# Shaping a minibinder to a ComF family protein

The site on this ComF family protein posed a problem of mixed chemistry. Leucines, isoleucines and aromatic rings offered a greasy surface to cover, but among them lay charged side chains and exposed backbone groups, which are costly to bury without a partner. The starting minibinder approached it with an N-terminal loop and two helices.

Target sequence: MPYCSKCGGPIEGKCPRCREKLAFDRARGAFLYEGIVREIISLFKYQGQRKLSDLLAPYLLKPLSELGKPDFIVPLPLHPAKRRKRGFSQTEFLARSLSKLSGLPVRAPLIRVKNTKPQVKLPVEERKNNVRGAFALKEKERIKGKKVILIDDVMTTGHTLSEAARLLKRSGASPVYALVVAIGSMR

Starting binder: MKRYLIMKPKDLKEILKIIKDIMRKSKKYDDDSKKDLKKDFKRLKKLFKKYLKEAIKEEKKEKKDKK

Co-folded model of the target and the binder:
Amino acid sequence: MPYCSKCGGPIEGKCPRCREKLAFDRARGAFLYEGIVREIISLFKYQGQRKLSDLLAPYLLKPLSELGKPDFIVPLPLHPAKRRKRGFSQTEFLARSLSKLSGLPVRAPLIRVKNTKPQVKLPVEERKNNVRGAFALKEKERIKGKKVILIDDVMTTGHTLSEAARLLKRSGASPVYALVVAIGSMR
Amino acid sequence: MKRYLIMKPKDLKEILKIIKDIMRKSKKYDDDSKKDLKKDFKRLKKLFKKYLKEAIKEEKKEKKDKK
Repeated sequence: MPYCSKCGGPIEGKCPRCREKLAFDRARGAFLYEGIVREIISLFKYQGQRKLSDLLAPYLLKPLSELGKPDFIVPLPLHPAKRRKRGFSQTEFLARSLSKLSGLPVRAPLIRVKNTKPQVKLPVEERKNNVRGAFALKEKERIKGKKVILIDDVMTTGHTLSEAARLLKRSGASPVYALVVAIGSMR
Repeated sequence: MKRYLIMKPKDLKEILKIIKDIMRKSKKYDDDSKKDLKKDFKRLKKLFKKYLKEAIKEEKKEKKDKK
């Protein structure tokens, strides 16, 4: 099965995800977002599962090695309202568990300023607009000249990760990669 | 075909334990909103048990074929 060299997703012919000119330079994932993996990801919304993050983080090591060593890893932020409601962020737990295994530092230079609808609930054609302007850089964060890997649980179209990557790149980070637990098919 | 990983049976066992712990703790709050949540976790527990059995069978088959 061929895989896209940029986004890592399974393809037949041209990659539909890369047609969108996504801002991250490369993405990789541990699993396909299907079957039992979908159910595992859904567990993150219950009770702040640090144990689940510790179980999943070792699986991130292989796709991490395909991306190469960054200066730091960046969990994709939840909107503050959602974070207060849940009391946690699954991307923060994932990044910290991966940091423990890899030795890579964790930084959180981004804040989510737009409380957007879940991407998986929208038609594909609406997903780009849904996340436009969703992030801001925290003041005084120094990212110029830094190599960065964004951490998330799922990538479907890539638009959310692309918006975060675009902001980081405009602020001087290069390259900007994405590392996710599961990659969805765009077929 | 080798780009993506498969969850190991030992890790599926740990996830099943997480699901059981969530179900145990939620029994203390028995109202209508919690009823739908309990139903979802019963479904998940059953699904993970089935998948775990199949994963263990496949793991044992692979060891036999390699002897």

No experiment was performed, so all structures and changes in binding described here were model predictions. Each variant was made from the best design so far, called the reference, and compared with it. Replacements always refer to binder residues.

## The N-terminal loop and the target's strand

The first variant, R3→A + L37→Y + L47→F, left computed binding about the same, and the starting design remained the reference. In the binder's loop, R3 had packed on target Y3 and formed a salt bridge with target E66, but had also sat near the like charge of target R28. Alanine gave up attraction and repulsion together, which may have evened out. On the second helix, Y37 only grazed target Y46, where leucine had packed, while F47 kept the contacts with target I36 and E39.

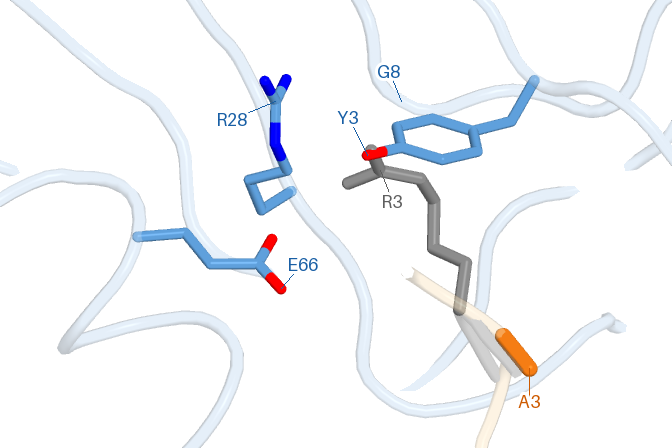
R3→A near target Y3, R28 and E66, with the old side chain in gray, the new one in orange and target residues in blue. Each close-up shows one of several predicted models, with close polar atoms joined by dashes; some don't hold up in repeat predictions, and the text doesn't count them.

With K2→P + D40→H, computed binding went up, and this variant became the reference. D40, on the second helix, had made no steady contact, whereas histidine hydrogen-bonded to target E39 and packed on target S42. Trading an acid for a hydrogen-bond donor plausibly suited that acidic neighborhood. P2, like the lysine before it, hardly touched the target, though it may have stiffened the loop. Binder M1 gained packing on target Y3 and binder R3 lost its contacts. Neither replacement could be credited alone.

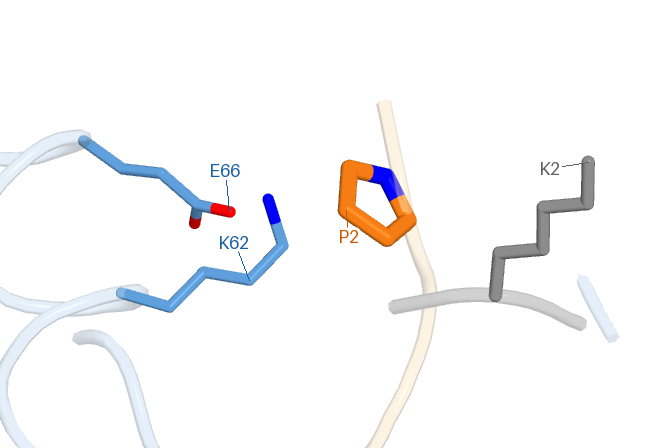
K2→P beside target K62 and E66.

Y4→L made no appreciable difference to computed binding and was not kept. The tyrosine had packed on target P10, F31 and L32 and hydrogen-bonded to the backbone of target G8. Leucine lost that bond but preserved the packing and added target Y3, suggesting that hydrophobic coverage could suffice here.

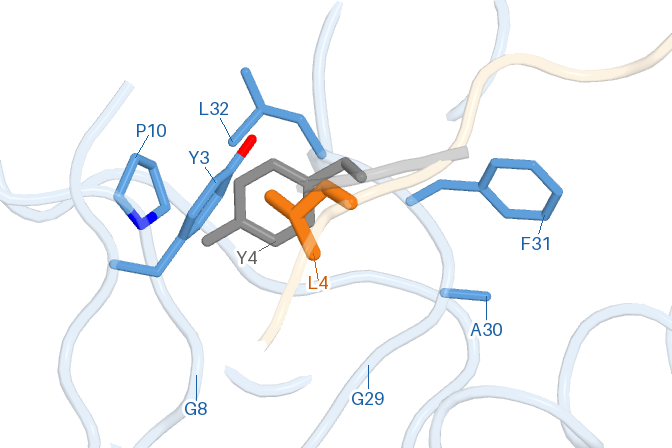
Y4→L among target Y3, G8, P10, F31 and L32.

Computed binding also held level with L5→M, so the reference stood. Both side chains packed on target A30, F31 and Y59, and methionine reached target K62 as well. The backbone-to-backbone hydrogen bond with target A30, just past a short strand, survived the exchange of one flexible hydrophobic residue for another.

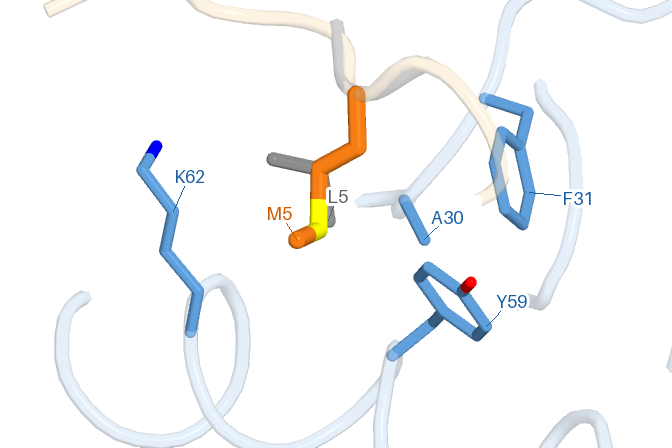
L5→M against target A30, F31, Y59 and K62.

I6→A + M7→R + F48→Y sent computed binding sharply down and was discarded. M7 had packed on target F31, I40 and Y59, a nonpolar patch ill suited to a charge, and arginine found no steady contact. Position 6 remained peripheral, and Y48 on the second helix barely reached target I36, on which phenylalanine had packed. The loop also slipped out of register: binder R3 took over the A30 backbone bond from L5, and binder Y4 lost its hold on target G8 and F31.

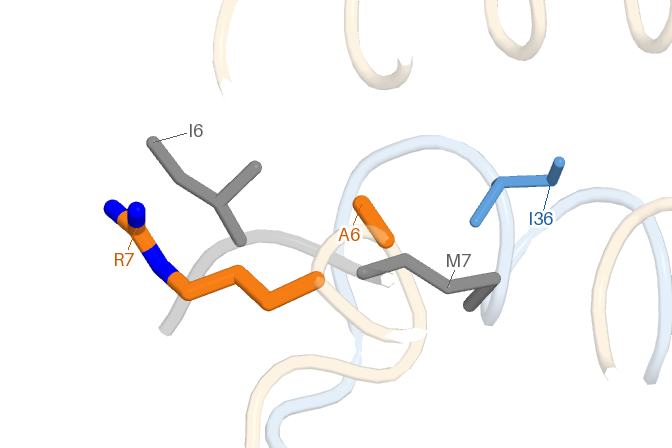
M7→R and I6→A near target I36, with the old binder laid onto the new pose.

For L5→Y + M7→Q, computed binding went down, and the reference was retained. Y5 lost the leucine's packing and backbone bond, while Q7 merely brushed target Y59. Binder R3 again paired with target A30, and binder K8 lost its backbone hydrogen bond to target Y59. A bulky ring at 5, a polar amide at 7, or both may have dislodged the loop.

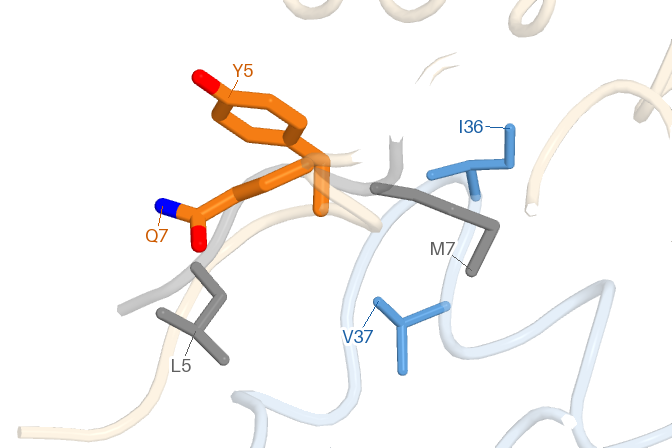
L5→Y and M7→Q near target I36 and V37, with the old binder laid onto the new pose.

M7→I alone made computed binding go up and gave a new reference. Isoleucine packed only on target F31, whereas methionine had also reached target I40 and Y59, so the contacts did not explain the gain. Perhaps a β-branched side chain restrained the loop while keeping the position hydrophobic.

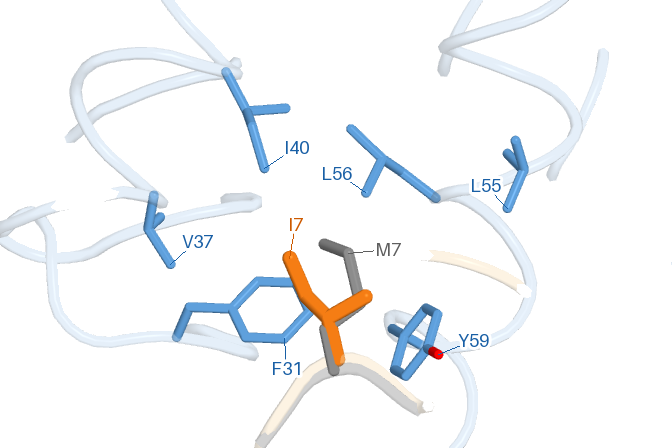
M7→I amid target F31, V37, I40, L55, L56 and Y59.

## The helices and the adjoining loop

L12→P drove computed binding far down and was dropped. This leucine in the first helix had only skimmed target I36 and I40, so little direct contact was lost when proline touched neither. The likelier cause was structural: proline lacks the amide hydrogen that a helix uses for its internal bonds, and it may have distorted the binder.

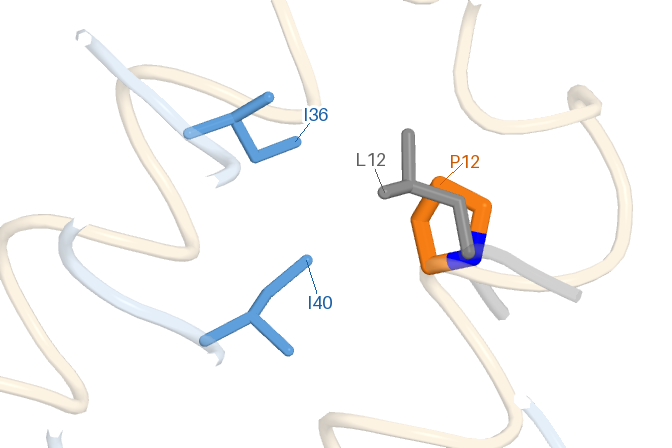
L12→P near target I36 and I40.

Computed binding went down with Y4→H + D11→T + S33→V, leaving the reference in place. H4 kept the bond to target G8 but packed on target A30 instead of P10. T11, in the first helix, still hydrogen-bonded to target Y59 but no longer packed on target L55. In the second helix, V33 lost the backbone hydrogen bond that serine had made to target Y46. Any of these losses could have contributed.

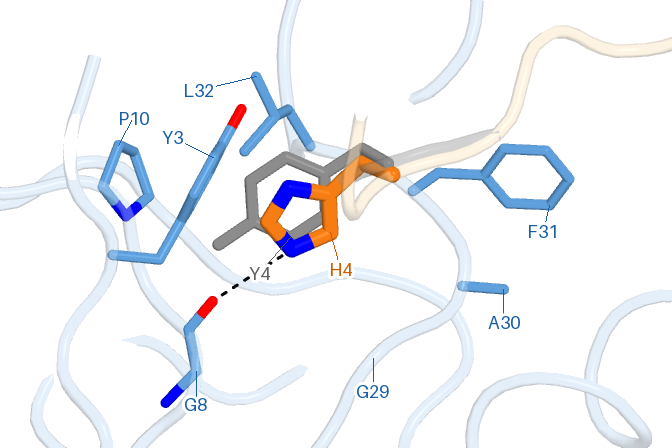
Y4→H among target G8, P10, A30, F31 and L32.

I7→Q + E14→Y also brought computed binding down and was not adopted. On the first helix, Y14 added packing on target K51 to the glutamate's contact with target L55. However, Q7 lost target F31, the pose shifted, and the A30 backbone bond passed from binder L5 to R3. That slip had now accompanied each polar residue tried at position 7, which implicated the glutamine without isolating it.

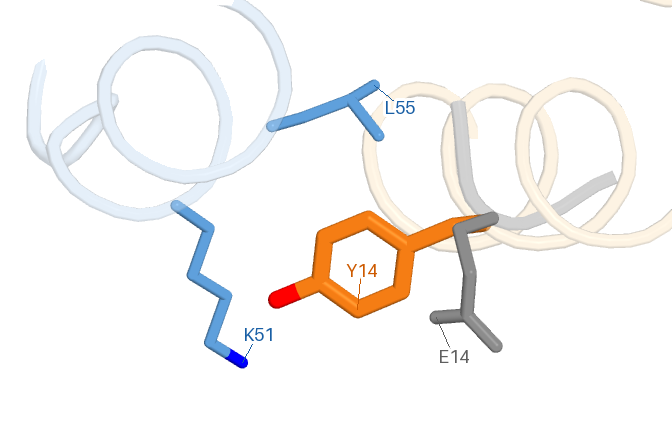
E14→Y beside target K51 and L55.

With R3→E + I22→L + R43→K, computed binding went down and the reference was unchanged. E3 gave up the packing on target Y3 that arginine had made in this reference, and lay loosely near target K62 and E66. On the first helix, L22 kept the isoleucine's contact with target Y46 but lost Q47. On the second, K43 added a salt bridge to its packing on target E39, apparently too little to offset the other changes.

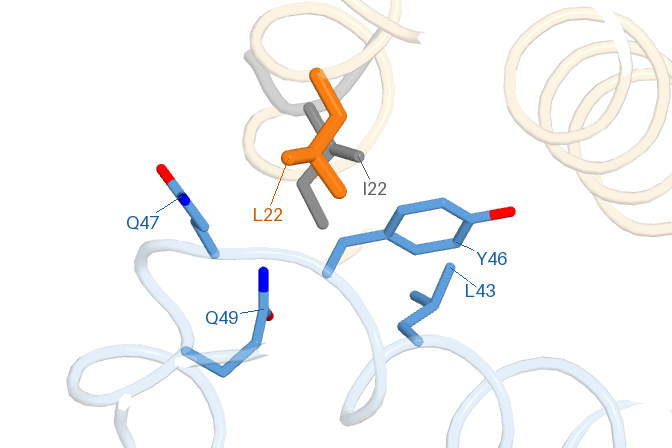
I22→L near target L43, Y46, Q47 and Q49.

P2→D + L37→T + R43→Q likewise took computed binding down and was set aside. Position 2 barely met the target with either residue. The clearer losses lay on the second helix, where the shorter T37 no longer packed on target Y46 and the neutral Q43 left target E39. Binder Y29 also lost its packing on Y46, and binder D36 its bonds to target K45 and Y46, suggesting that this whole edge had loosened.

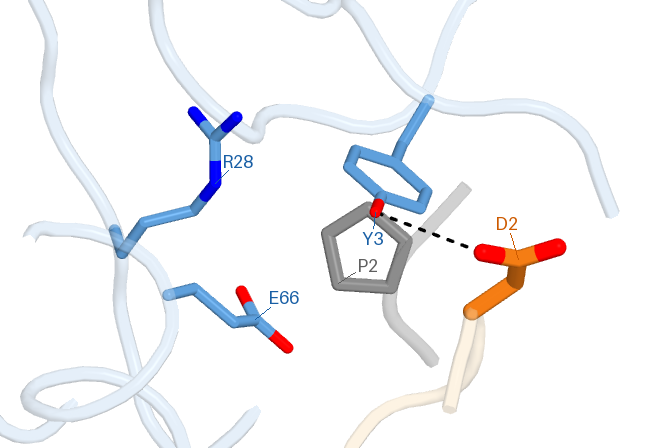
P2→D near target Y3, R28 and E66.

Computed binding went up for D21→E + I22→M + L44→V, which became the reference. D21 had made no steady contact, but glutamate, one methylene longer, formed a salt bridge with target K51. M22 traded the isoleucine's contacts with target Y46 and Q47 for G48, Q49 and L52, and binder I18 gained packing on L52 too. V44 kept the leucine's contacts with target I36 and E39. Extra reach from the first helix was a plausible explanation, although the replacements were not tested separately.

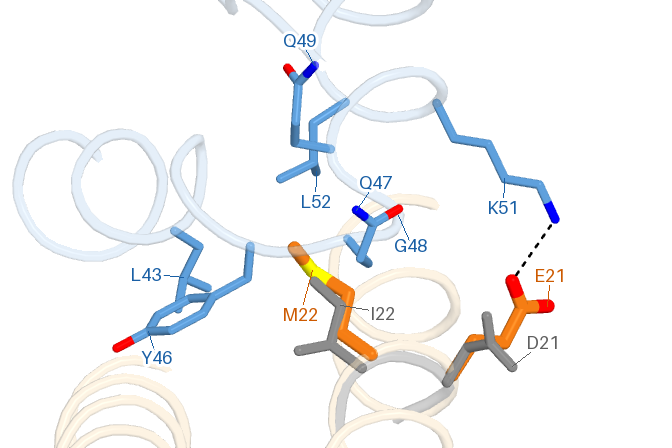
I22→M and D21→E near target Y46, Q47, G48, Q49, K51 and L52.

## Where the loop meets the first helix

I6→Q pushed computed binding steeply down, so isoleucine stayed. Both residues barely touched target F31 and Y59, and their own contacts did not account for the result. Elsewhere, binder K8 lost packing on target Y59, and binder I15 and I18 lost target L52, although other contacts formed. Isoleucine may have supported the binder's shape and thereby positioned its neighbors.

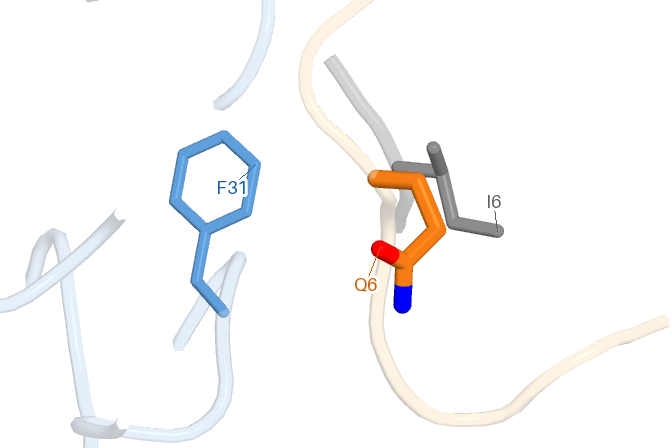
I6→Q near target F31.

After D11→L, computed binding went down, and the aspartate was kept. Leucine packed on target L55 and Y59 as aspartate had, but could not hydrogen-bond to the tyrosine, and binder L5 lost some packing. The polar bond therefore seemed useful, though the earlier threonine variant had retained it and still fared worse.

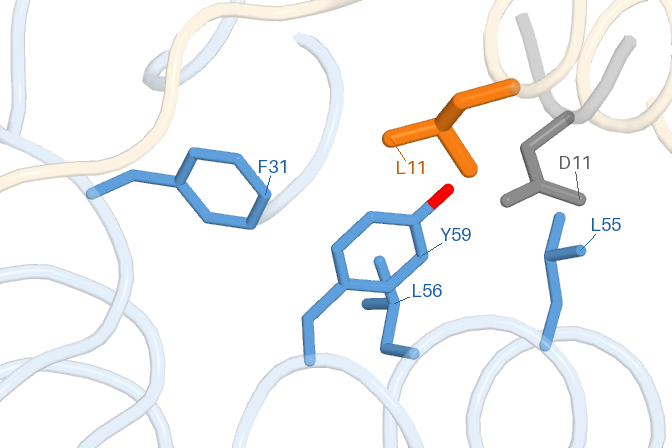
D11→L among target F31, L55, L56 and Y59.

R3→P + I15→V + K38→I sent computed binding a long way down and was rejected. Positions 3 and 38 made little or no contact before or after. I15 had spanned target I40, L52 and L55, and the smaller valine no longer reached L52. Binder M22 also lost target G48 and Q49. Underfilling this hydrophobic patch was a plausible cause, but effects of the other replacements on the binder's shape could not be excluded.

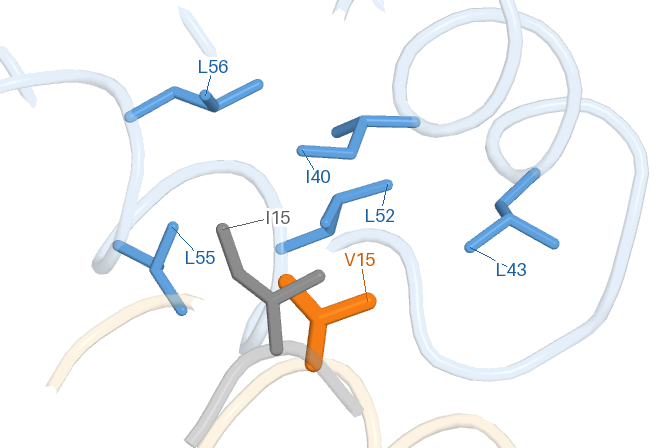
I15→V among target I40, L43, L52, L55 and L56.

## The interface as a whole

The best design carried K2→P + M7→I + D21→E + I22→M + D40→H + L44→V. Its computed binding was far above that of the start, and its interface was predicted with confidence.

Final binder: MPRYLIIKPKDLKEILKIIKEMMRKSKKYDDDSKKDLKKHFKRVKKLFKKYLKEAIKEEKKEKKDKK

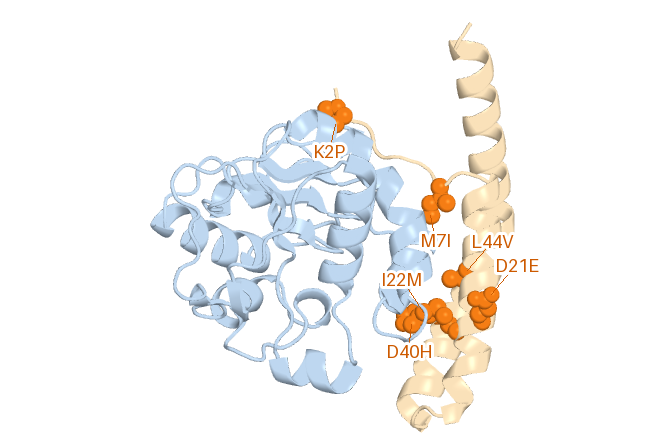
The final complex, with the target in pale blue, the binder in pale orange and side chains that differ from the start as orange spheres.

The predictions favored a binder loop held in register by the backbone bond from position 5 to target A30, with hydrophobic side chains around target F31: tyrosine or leucine at 4, leucine or methionine at 5, and isoleucine at 7. They also favored isoleucine at 6, despite its slight contact.

On the first helix, the favored pattern was aspartate at 11 for target Y59, isoleucines at 15 and 18 over the patch around target L52, and the longer E21 and M22 reaching target K51 and L52. On the second, it was H40 and a basic residue at 43 facing target E39, D36 and L37 against target Y46, and nonpolar residues at 44 and 47 over target I36. Many of these preferences rested on combined replacements or on contacts alone.

The predictions argued against polar residues at 6 or 7, proline in the first helix and loss of the hydrogen bond at 11, and more tentatively against smaller side chains at 15 or 37.